Ranking nanobody variants against a response regulator domain

How does a binder cover a greasy patch that has acidic side chains along its edge? Nonpolar groups generally gain from leaving water, while a carboxylate pays for burial unless it finds a polar partner. That is the problem on our target, a response regulatory domain-containing protein from Pseudomonadota, where a helix and nearby loops present both kinds of chemistry. Every structure and outcome here comes from computation, and none has been measured in the laboratory.

The target sequence is: MTRILYVDDEADIREVAQMSLELDPAFEVRTCASGAEGIAEASAWRPDLILLDVMMPGMDGPTTFTRLQEQSETAAIPVVFITARTQAQDVASFHALGARGVIAKPFDPMTLTAQVRDLLNG

The starting nanobody is: EVQLLESGGGLVQPGGSLRLSCAASGFTFSGVMDYWVRQAPGKGPEWVSTILARSGKKYYADSVKGRFTISRDNSKNTLYLQMNSLRAEDTAVYYCAKLLRRRGHRPQLYRGQGTLVTVSS

Predicted starting complex, target first:
């Protein structure tokens, strides 16, 4: 079982993401509603990958990522941003932070698991 | 059992309009989203549009934004796709799909048989 943590402040998007990812029986999925909750869950659950929304109130995705990198227990967990901001300069900035990749919102439920697998392997 | 049946496809001239329908039956559990996917001859599937079950929020692929409108009629358990200003590149088999969870099961994706849309002079 590959552990996927999805962090997003929008409840209906979290539900869609969880159900889309759970189409793959090899994935075990948990979701969090905030950056702070995501950091705590990453420390406790030790996911294999974090899918992280960029635009969240309070602690945004980039700040959350920085905090994850500052903790030894979570620093090695690969992070993929999920975002509507997919202009080339935005994508380059996320890679410069050290993100494993970027997935566009809205995502396609039919392809989300394949995108995640590709990023895990790469 | 969940069944999805698309209808409303056909031959139409460029600039024309069609309304696709997807009648759904056999589900007794909450779905989270309905969507349309299309597949042109010799190509892979392409996501077209999504409507979220709870919020009613609608999303469109850039290739159809402004021309296509997704909607639902919950009283008829039917999903629609209104396609305006059709172009030759819109030619494809159009499938409706639902992301659903049956009680005691993992989520499943259901897809209909498809309806052919041909846009040609």
């Amino acid at each position: 079982m590959t552990r996927i943590l999805y962090v997003d402040d929008e409840a209906d998007i979290r539900e869609v993401a969880q159900m889309s990812l759970e189409l793959d029986p090899a994935f075990e999925v948990r979701t969090c509603a905030s950056g702070a909750e995501g950091i705590a869950e990453a420390s406790a659950w030790r996911p294999d990958l974090i899918l992280l929304d960029v635009m969240m109130p309070g602690m945004d995705g980039p700040t959350t990522f920085t905090r994850l990198q500052e903790q030894s227990e979570t620093a090695a967990i690969p992070v993929v941003f999920i975002t509507a901001r997919t202009q080339a300069q935005d994508v380059a900035s996320f890679h410069a932070l050290g993100a494993r990749g970027v997935i566009a919102k809205p995502f396609d439920p039919m392809t989300l698991t394949a995108q995640v697998r590709d990023l895990l392997n790469g | 059992e969940v069944q999805l049946l698309e209808s409303g496809g056909g031959l139409v001239q460029p600039g024309g309009s069609l309304r696709l329908s997807c009648a759904a039956s056999g589900f007794t559990f909450s779905g989270v989203m309905d969507y349309w996917v299309r597949q042109a001859p010799g190509k892979g599937p392409e996501w077209v549009s999504t409507i979220l079950a709870r919020s009613g929020k609608k999303y469109y692929a850039d290739s159809v934004k402004g021309r296509f409108t997704i909607s639902r009629d919950n009283s008829k358990n039917t999903l629609y796709l209104q396609m305006n200003s059709l172009r030759a590149e819109d030619t494809a088999v159009y499938y409706c799909a639902k992301l659903l969870r049956r009680r005691g099961h993992r989520p499943q994706l259901y897809r209909g048989q498809g309806t052919l849309v041909t846009v040609s002079s």

Numbering runs sequentially along each chain and follows no antibody scheme. Edits are always in the binder, and we compare each mutant with the running best, initially the starting nanobody.

1. The model suggests that M33V+Y59W leaves affinity for the target higher than before. In CDR2, Y59 rests only on target P106, whereas tryptophan also reaches target D12, I13 and V16. In CDR1, position 33 keeps target V16 and trades P109 for M19. The binder's W47, L52 and K57 gain contacts, although its V32 loses its packing on the helix. The larger ring plausibly helps by spanning helix and loop, but the edits arrive together and share the credit. Both are carried forward.

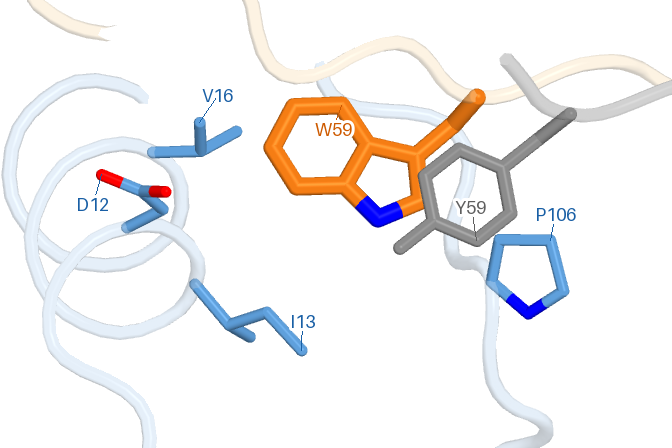
Y59W is shown with target D12, I13, V16 and P106, with the old side chain in gray, the new one in orange and target residues in blue. Only one of the repeated predictions is pictured each time, with dashes for its possible hydrogen bonds; the discussion ignores those that don't recur across predictions.

2. The R101L+R106L variant is predicted to bind far worse. In the running best, CDR3's R101 lies against target M19 and forms a salt bridge with E22, while R106 hydrogen-bonds to the target backbone at E22, D24 and F27. Leucine can supply neither charge nor side-chain hydrogen bonds, which may explain the loss. The mutant cannot be placed reliably on the target, however, so we have no new contacts to inspect. We keep the running best.

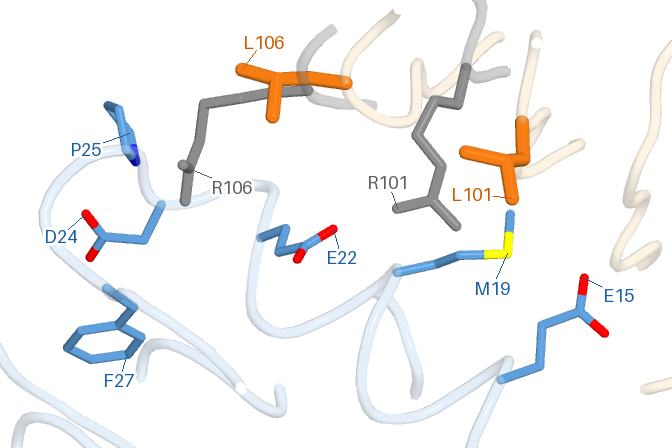
R101L+R106L is shown with target E15, M19, E22, D24, P25 and F27.

3. L99I+R101K improves predicted binding. In CDR3, isoleucine keeps leucine's contacts with target M19 and L23 and adds S20. K101 only grazes target M19 and E22, without the arginine's salt bridge in this structure, and the binder's T50 now meets target P109. Perhaps the differently branched isoleucine fits the helix better, though we cannot separate its effect from the lysine's. Both edits join the running best.

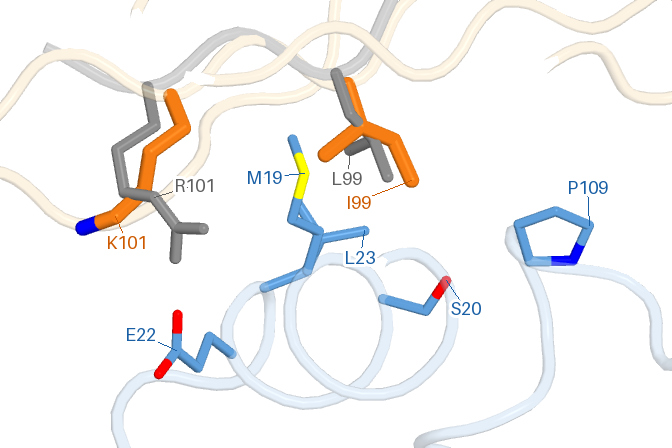
L99I+R101K is shown with target M19, S20, E22, L23 and P109.

4. For the mutant L100F+P107I, the computed classification is affinity-reducing. Position 100 in CDR3 hardly reaches target M19 with either side chain. I107 adds target L23 to proline's contacts with M19 and E22, and the binder's K101 gains a salt bridge to target E22. Yet the binder's R106 loses its hydrogen bonds to the target backbone at E22 and D24. Proline restricts backbone motion, so it may be holding CDR3 in a useful shape. Neither edit is kept.

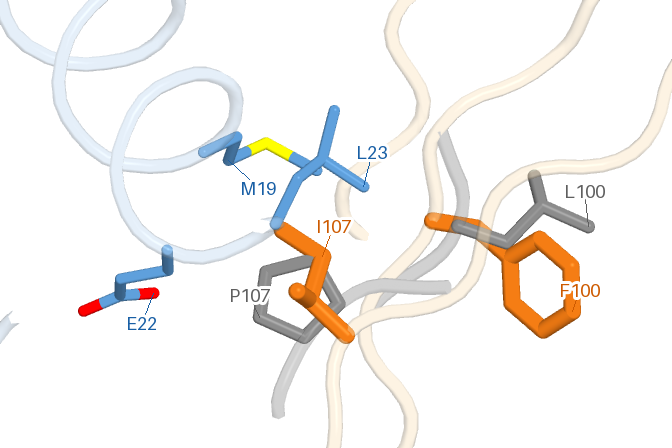
L100F+P107I is shown with target M19, E22 and L23.

5. The predicted affinity class for Y35L+R54S is improved. In CDR1, Y35 touches target P109 and M110, while leucine touches only M110. In CDR2, serine replaces arginine's salt bridges to target D12 and E15 with a hydrogen bond to E15. Around these smaller residues, the binder's V33 and I99 gain target P109, and its L109 gains target M110. One reading is that removing bulk lets the nonpolar surfaces settle together. We carry both edits forward.

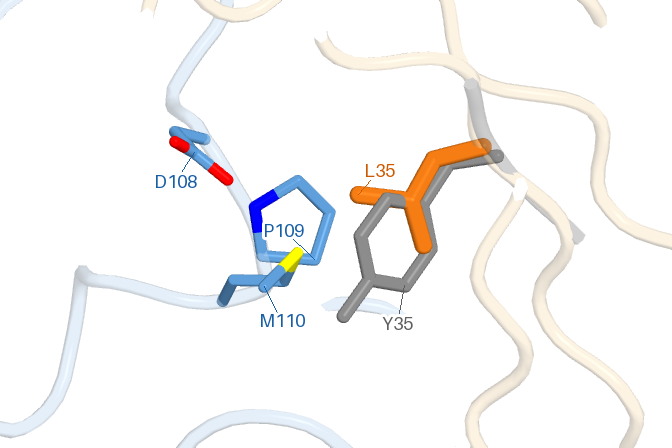
Y35L is shown with target D108, P109 and M110.

6. Think of W59P+I99H as a large downgrade to predicted binding. It removes the tryptophan that spans target D12, I13, V16 and P106, along with the isoleucine now lying against target M19, L23 and P109. No dependable bound arrangement emerges, so we can only reason from chemistry: proline offers little surface and may distort the strand, while histidine brings polarity into a greasy spot. The running best stands.

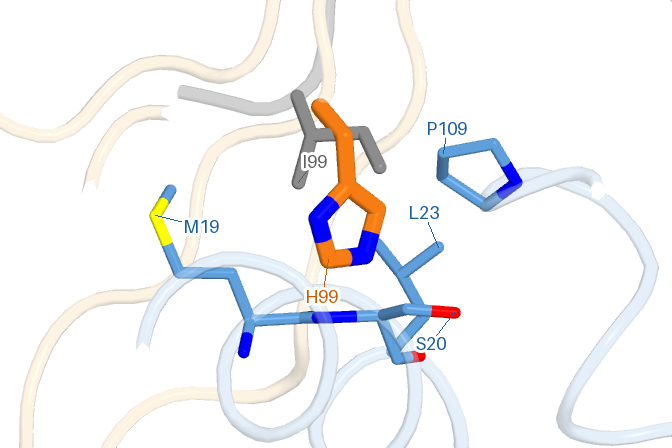
I99H, laid onto the earlier design's pose, is shown with target M19, S20, L23 and P109.

7. The model suggests that L35Y+S55F leaves affinity much lower than before. Tyrosine still touches target M110, but the binder's V33 and I99 lose target P109. In CDR2, F55 leans on target A11 and D12 at the cost of serine's hydrogen bond to D12, and the binder's W59 also loses that aspartate. This fits the idea that bulk at 35 props the surfaces apart, although covering a carboxylate with phenylalanine could hurt as well. We discard both edits.

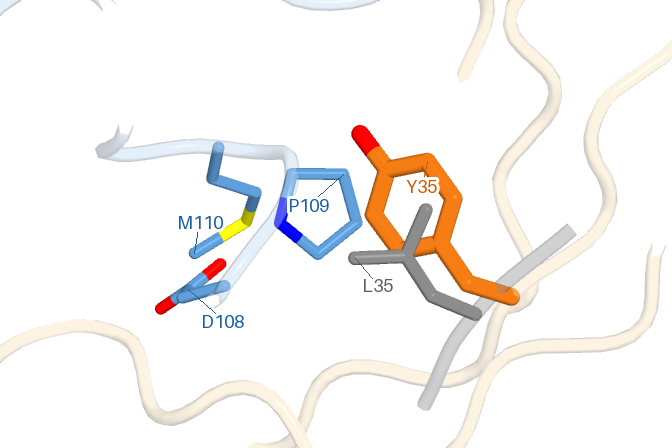
L35Y is shown with target D108, P109 and M110.

8. The G31K+V32L variant is expected to bind about as well as the running best. In CDR1, glycine scarcely meets target M19, whereas lysine lies against both E15 and M19. Position 32 stays marginal. Meanwhile, the binder's V33 loses target P109 and its S54 loses the hydrogen bond to target E15. Gains and losses may simply cancel, and the edits are not adopted.

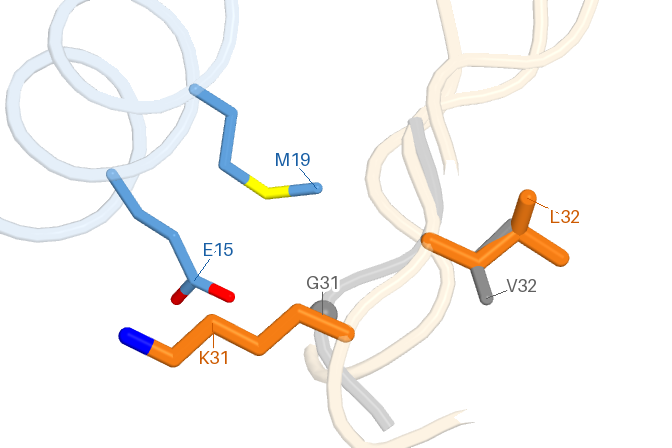
G31K+V32L is shown with target E15 and M19.

9. G31V+R106I has no appreciable effect on predicted binding. V31 settles against target M19, as does the binder's K101, and its L35 gains target P109. I106 gives up arginine's hydrogen bonds to the target backbone and only brushes E22 and P25. Either the added packing compensates, or those bonds are worth less than they appear, since water can satisfy an exposed backbone too. The running best is unchanged.

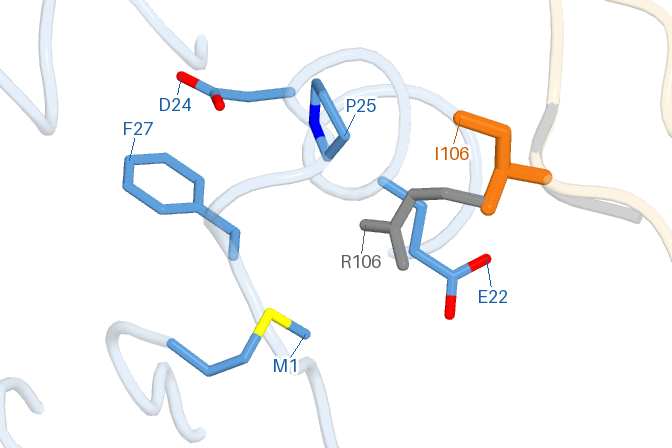
R106I is shown with target M1, E22, D24, P25 and F27.

10. The mutant G31Y+V33E is classified by the model as affinity-reducing. Y31 gains packing on target M19. But where V33 touches target V16, M19 and P109, glutamate retains only V16. The binder's T50 and I99 also lose target P109, and its L109 loses target L23. The likely difficulty is a negative charge in a nonpolar patch on an already acidic surface, though the tyrosine could contribute. Neither edit goes forward.

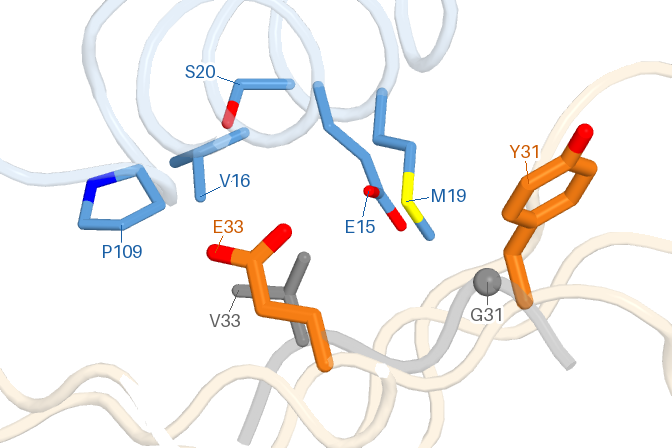
G31Y+V33E is shown with target E15, V16, M19, S20 and P109.

11. For L52R+L100H, the computed affinity class is compromised. In CDR2, L52 covers target D12, E15 and V16. Arginine forms a salt bridge with D12 but lets go of V16, while H100 stays as peripheral as leucine was. The binder also loses V33's contact with target P109 and S54's hydrogen bond to target E15. Apparently a new charge pair does not repay the disturbed fit, and we keep both leucines.

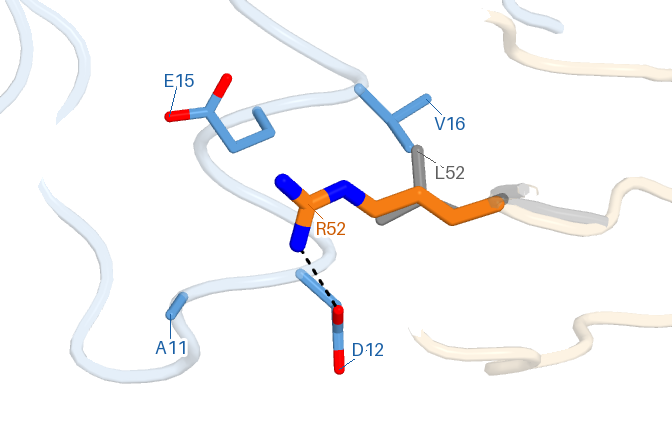
L52R is shown with target A11, D12, E15 and V16.

12. Think of G31T+R106K as neutral for modelled binding. T31 makes fuller contact with target M19 than glycine does, and the binder's L35 picks up target P109. Lysine preserves the charge at 106, but of arginine's hydrogen bonds to the target backbone it keeps only the one to F27. Both positions again seem tolerant. We stay with the running best.

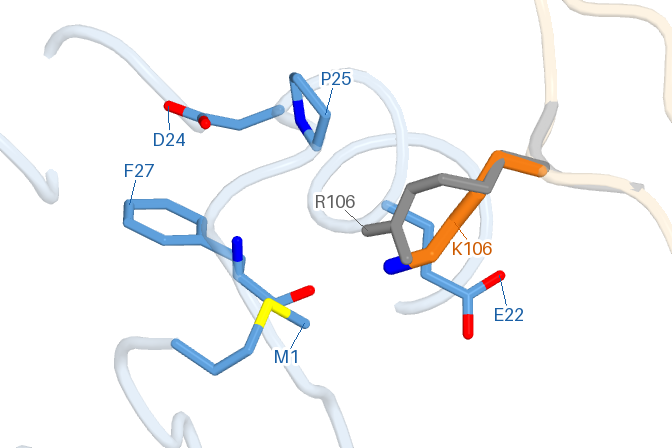
R106K is shown with target M1, E22, D24, P25 and F27.

13. The model suggests that V33W+L52K leaves affinity far lower than before. W33 spreads over target D12, E15, V16 and M19 and hydrogen-bonds to E15, but abandons P109. K52 forms salt bridges with target D12 and E15 while losing V16. The binder's W59 loses target V16 too, its T50 loses target P109, and its S54 no longer bonds to target E15. The bulky ring may displace its neighbors, and lysine may share arginine's problem at 52. Both edits are dropped.

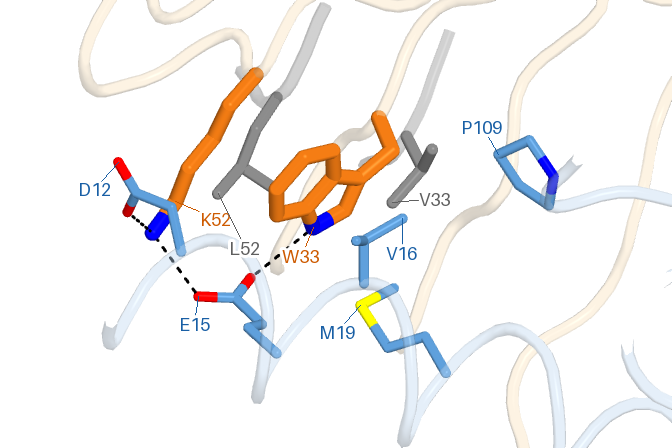
V33W+L52K is shown with target D12, E15, V16, M19 and P109.

14. The W59H+R106I variant binds far worse, according to the prediction. Histidine retains target I13 and P106 but lacks tryptophan's reach to D12 and V16. I106 again forfeits the backbone hydrogen bonds, and the binder's V33 and L109 lose target P109 and L23, respectively. Because R106I is tolerated alongside G31V, suspicion falls mainly on the smaller, more polar ring at 59. The running best holds.

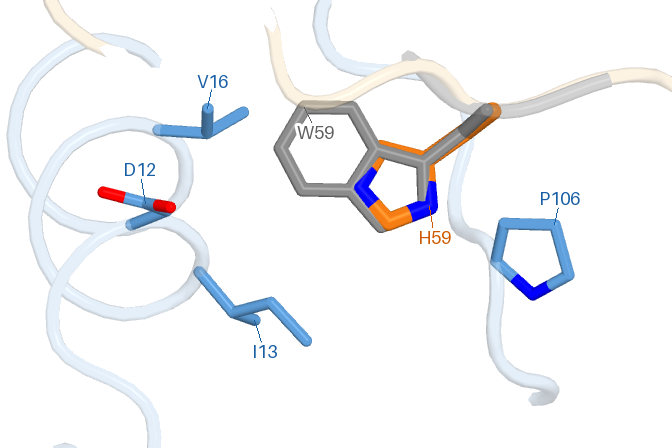
W59H is shown with target D12, I13, V16 and P106.

15. G31S+V33L has essentially no effect on computed binding. Leucine meets target V16, M19 and P109, just as valine does, and S31 moves into contact with M19. The binder's L35 gains target P109 while its L109 loses target L23. Position 33 appears to accept a little more size when the side chain stays aliphatic. With no clear gain, the running best remains.

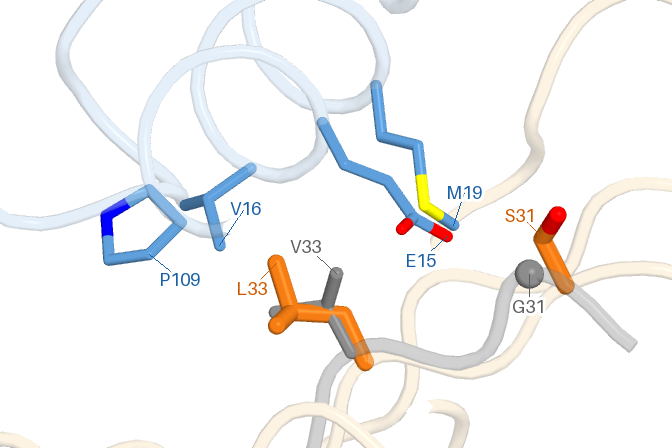
G31S+V33L is shown with target E15, V16, M19 and P109.

16. For the mutant W59M+P107H, the predicted classification is strongly affinity-reducing. Of tryptophan's partners, methionine keeps only target I13. H107 retains proline's contacts and adds a hydrogen bond to target E22, but the binder's R106 loses its bond to that residue's backbone, and its V33 and T50 lose target P109. Hydrophobicity alone may be insufficient at 59, although replacing the proline could also be costly. We keep neither edit.

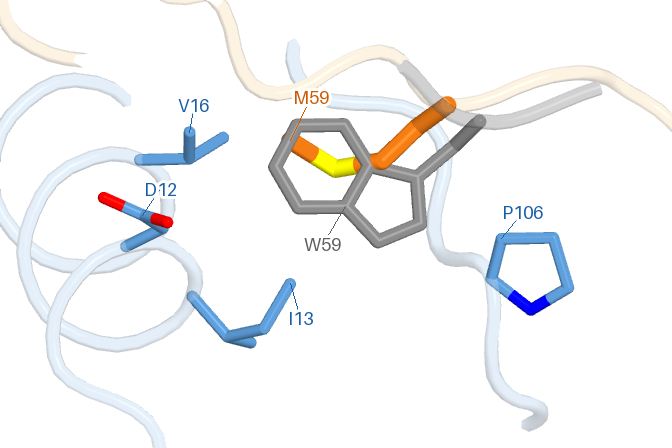
W59M is shown with target D12, I13, V16 and P106.

17. The modelled affinity class for L52Y+W59D is compromised. Aspartate retains only target P106 and brings negative charge toward an acidic region. Y52 touches target D12, I13 and V16, exchanging leucine's E15 contact for I13, while the binder's T50, S54 and K57 lose interactions. Tyrosine may partly cover the surface that tryptophan vacates, which could explain why the loss is milder than in the other mutants that replace W59. These edits are not carried forward.

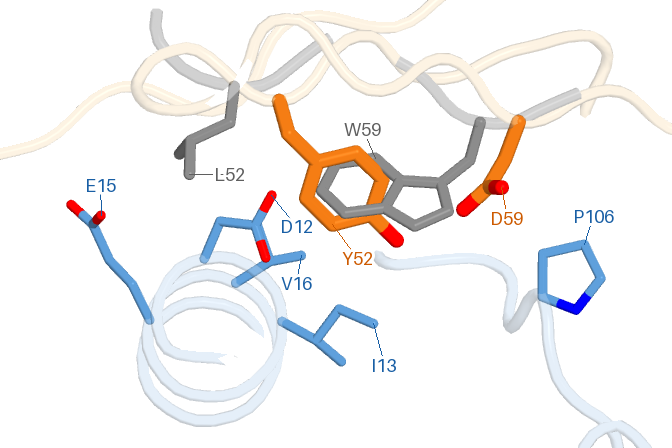
L52Y+W59D is shown with target D12, I13, E15, V16 and P106.

The best design overall is therefore mutant 5, which carries M33V+Y35L+R54S+Y59W+L99I+R101K. It is predicted to bind far better than the starting nanobody, and its interface is modelled with confidence.

Its sequence is: EVQLLESGGGLVQPGGSLRLSCAASGFTFSGVVDLWVRQAPGKGPEWVSTILASSGKKWYADSVKGRFTISRDNSKNTLYLQMNSLRAEDTAVYYCAKILKRRGHRPQLYRGQGTLVTVSS

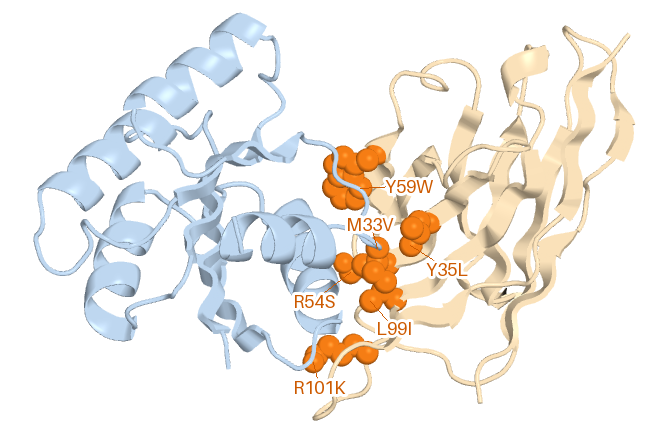
The whole final complex is shown with the target in pale blue, the binder in pale orange and side chains that differ from the start as orange spheres.

So what does this target want from a binder? The predictions favor a broad aromatic side chain at 59, where tryptophan links target D12, I13 and V16 to P106. They favor moderately sized aliphatic residues across the center: valine or leucine at 33, leucine at 35 and 52, and isoleucine at 99. Together with the binder's W47, T50 and L109, these cover target V16, M19, L23, P109 and M110. Because the edits come in pairs, each single-position preference remains an inference.

At the acidic edge, the favored design uses polar groups, with S54 and S55 hydrogen-bonding to target E15 and D12, and K101 pairing with target E22. It also keeps proline at 107, while binder positions 31 and 106 appear more forgiving. The predictions argue against replacing W59, placing charge or great bulk at 33, putting aromatic rings at both 35 and 55, or swapping both 101 and 106 for leucine. They also disfavor mutants that gain salt bridges at 52 by giving up its nonpolar contact with target V16.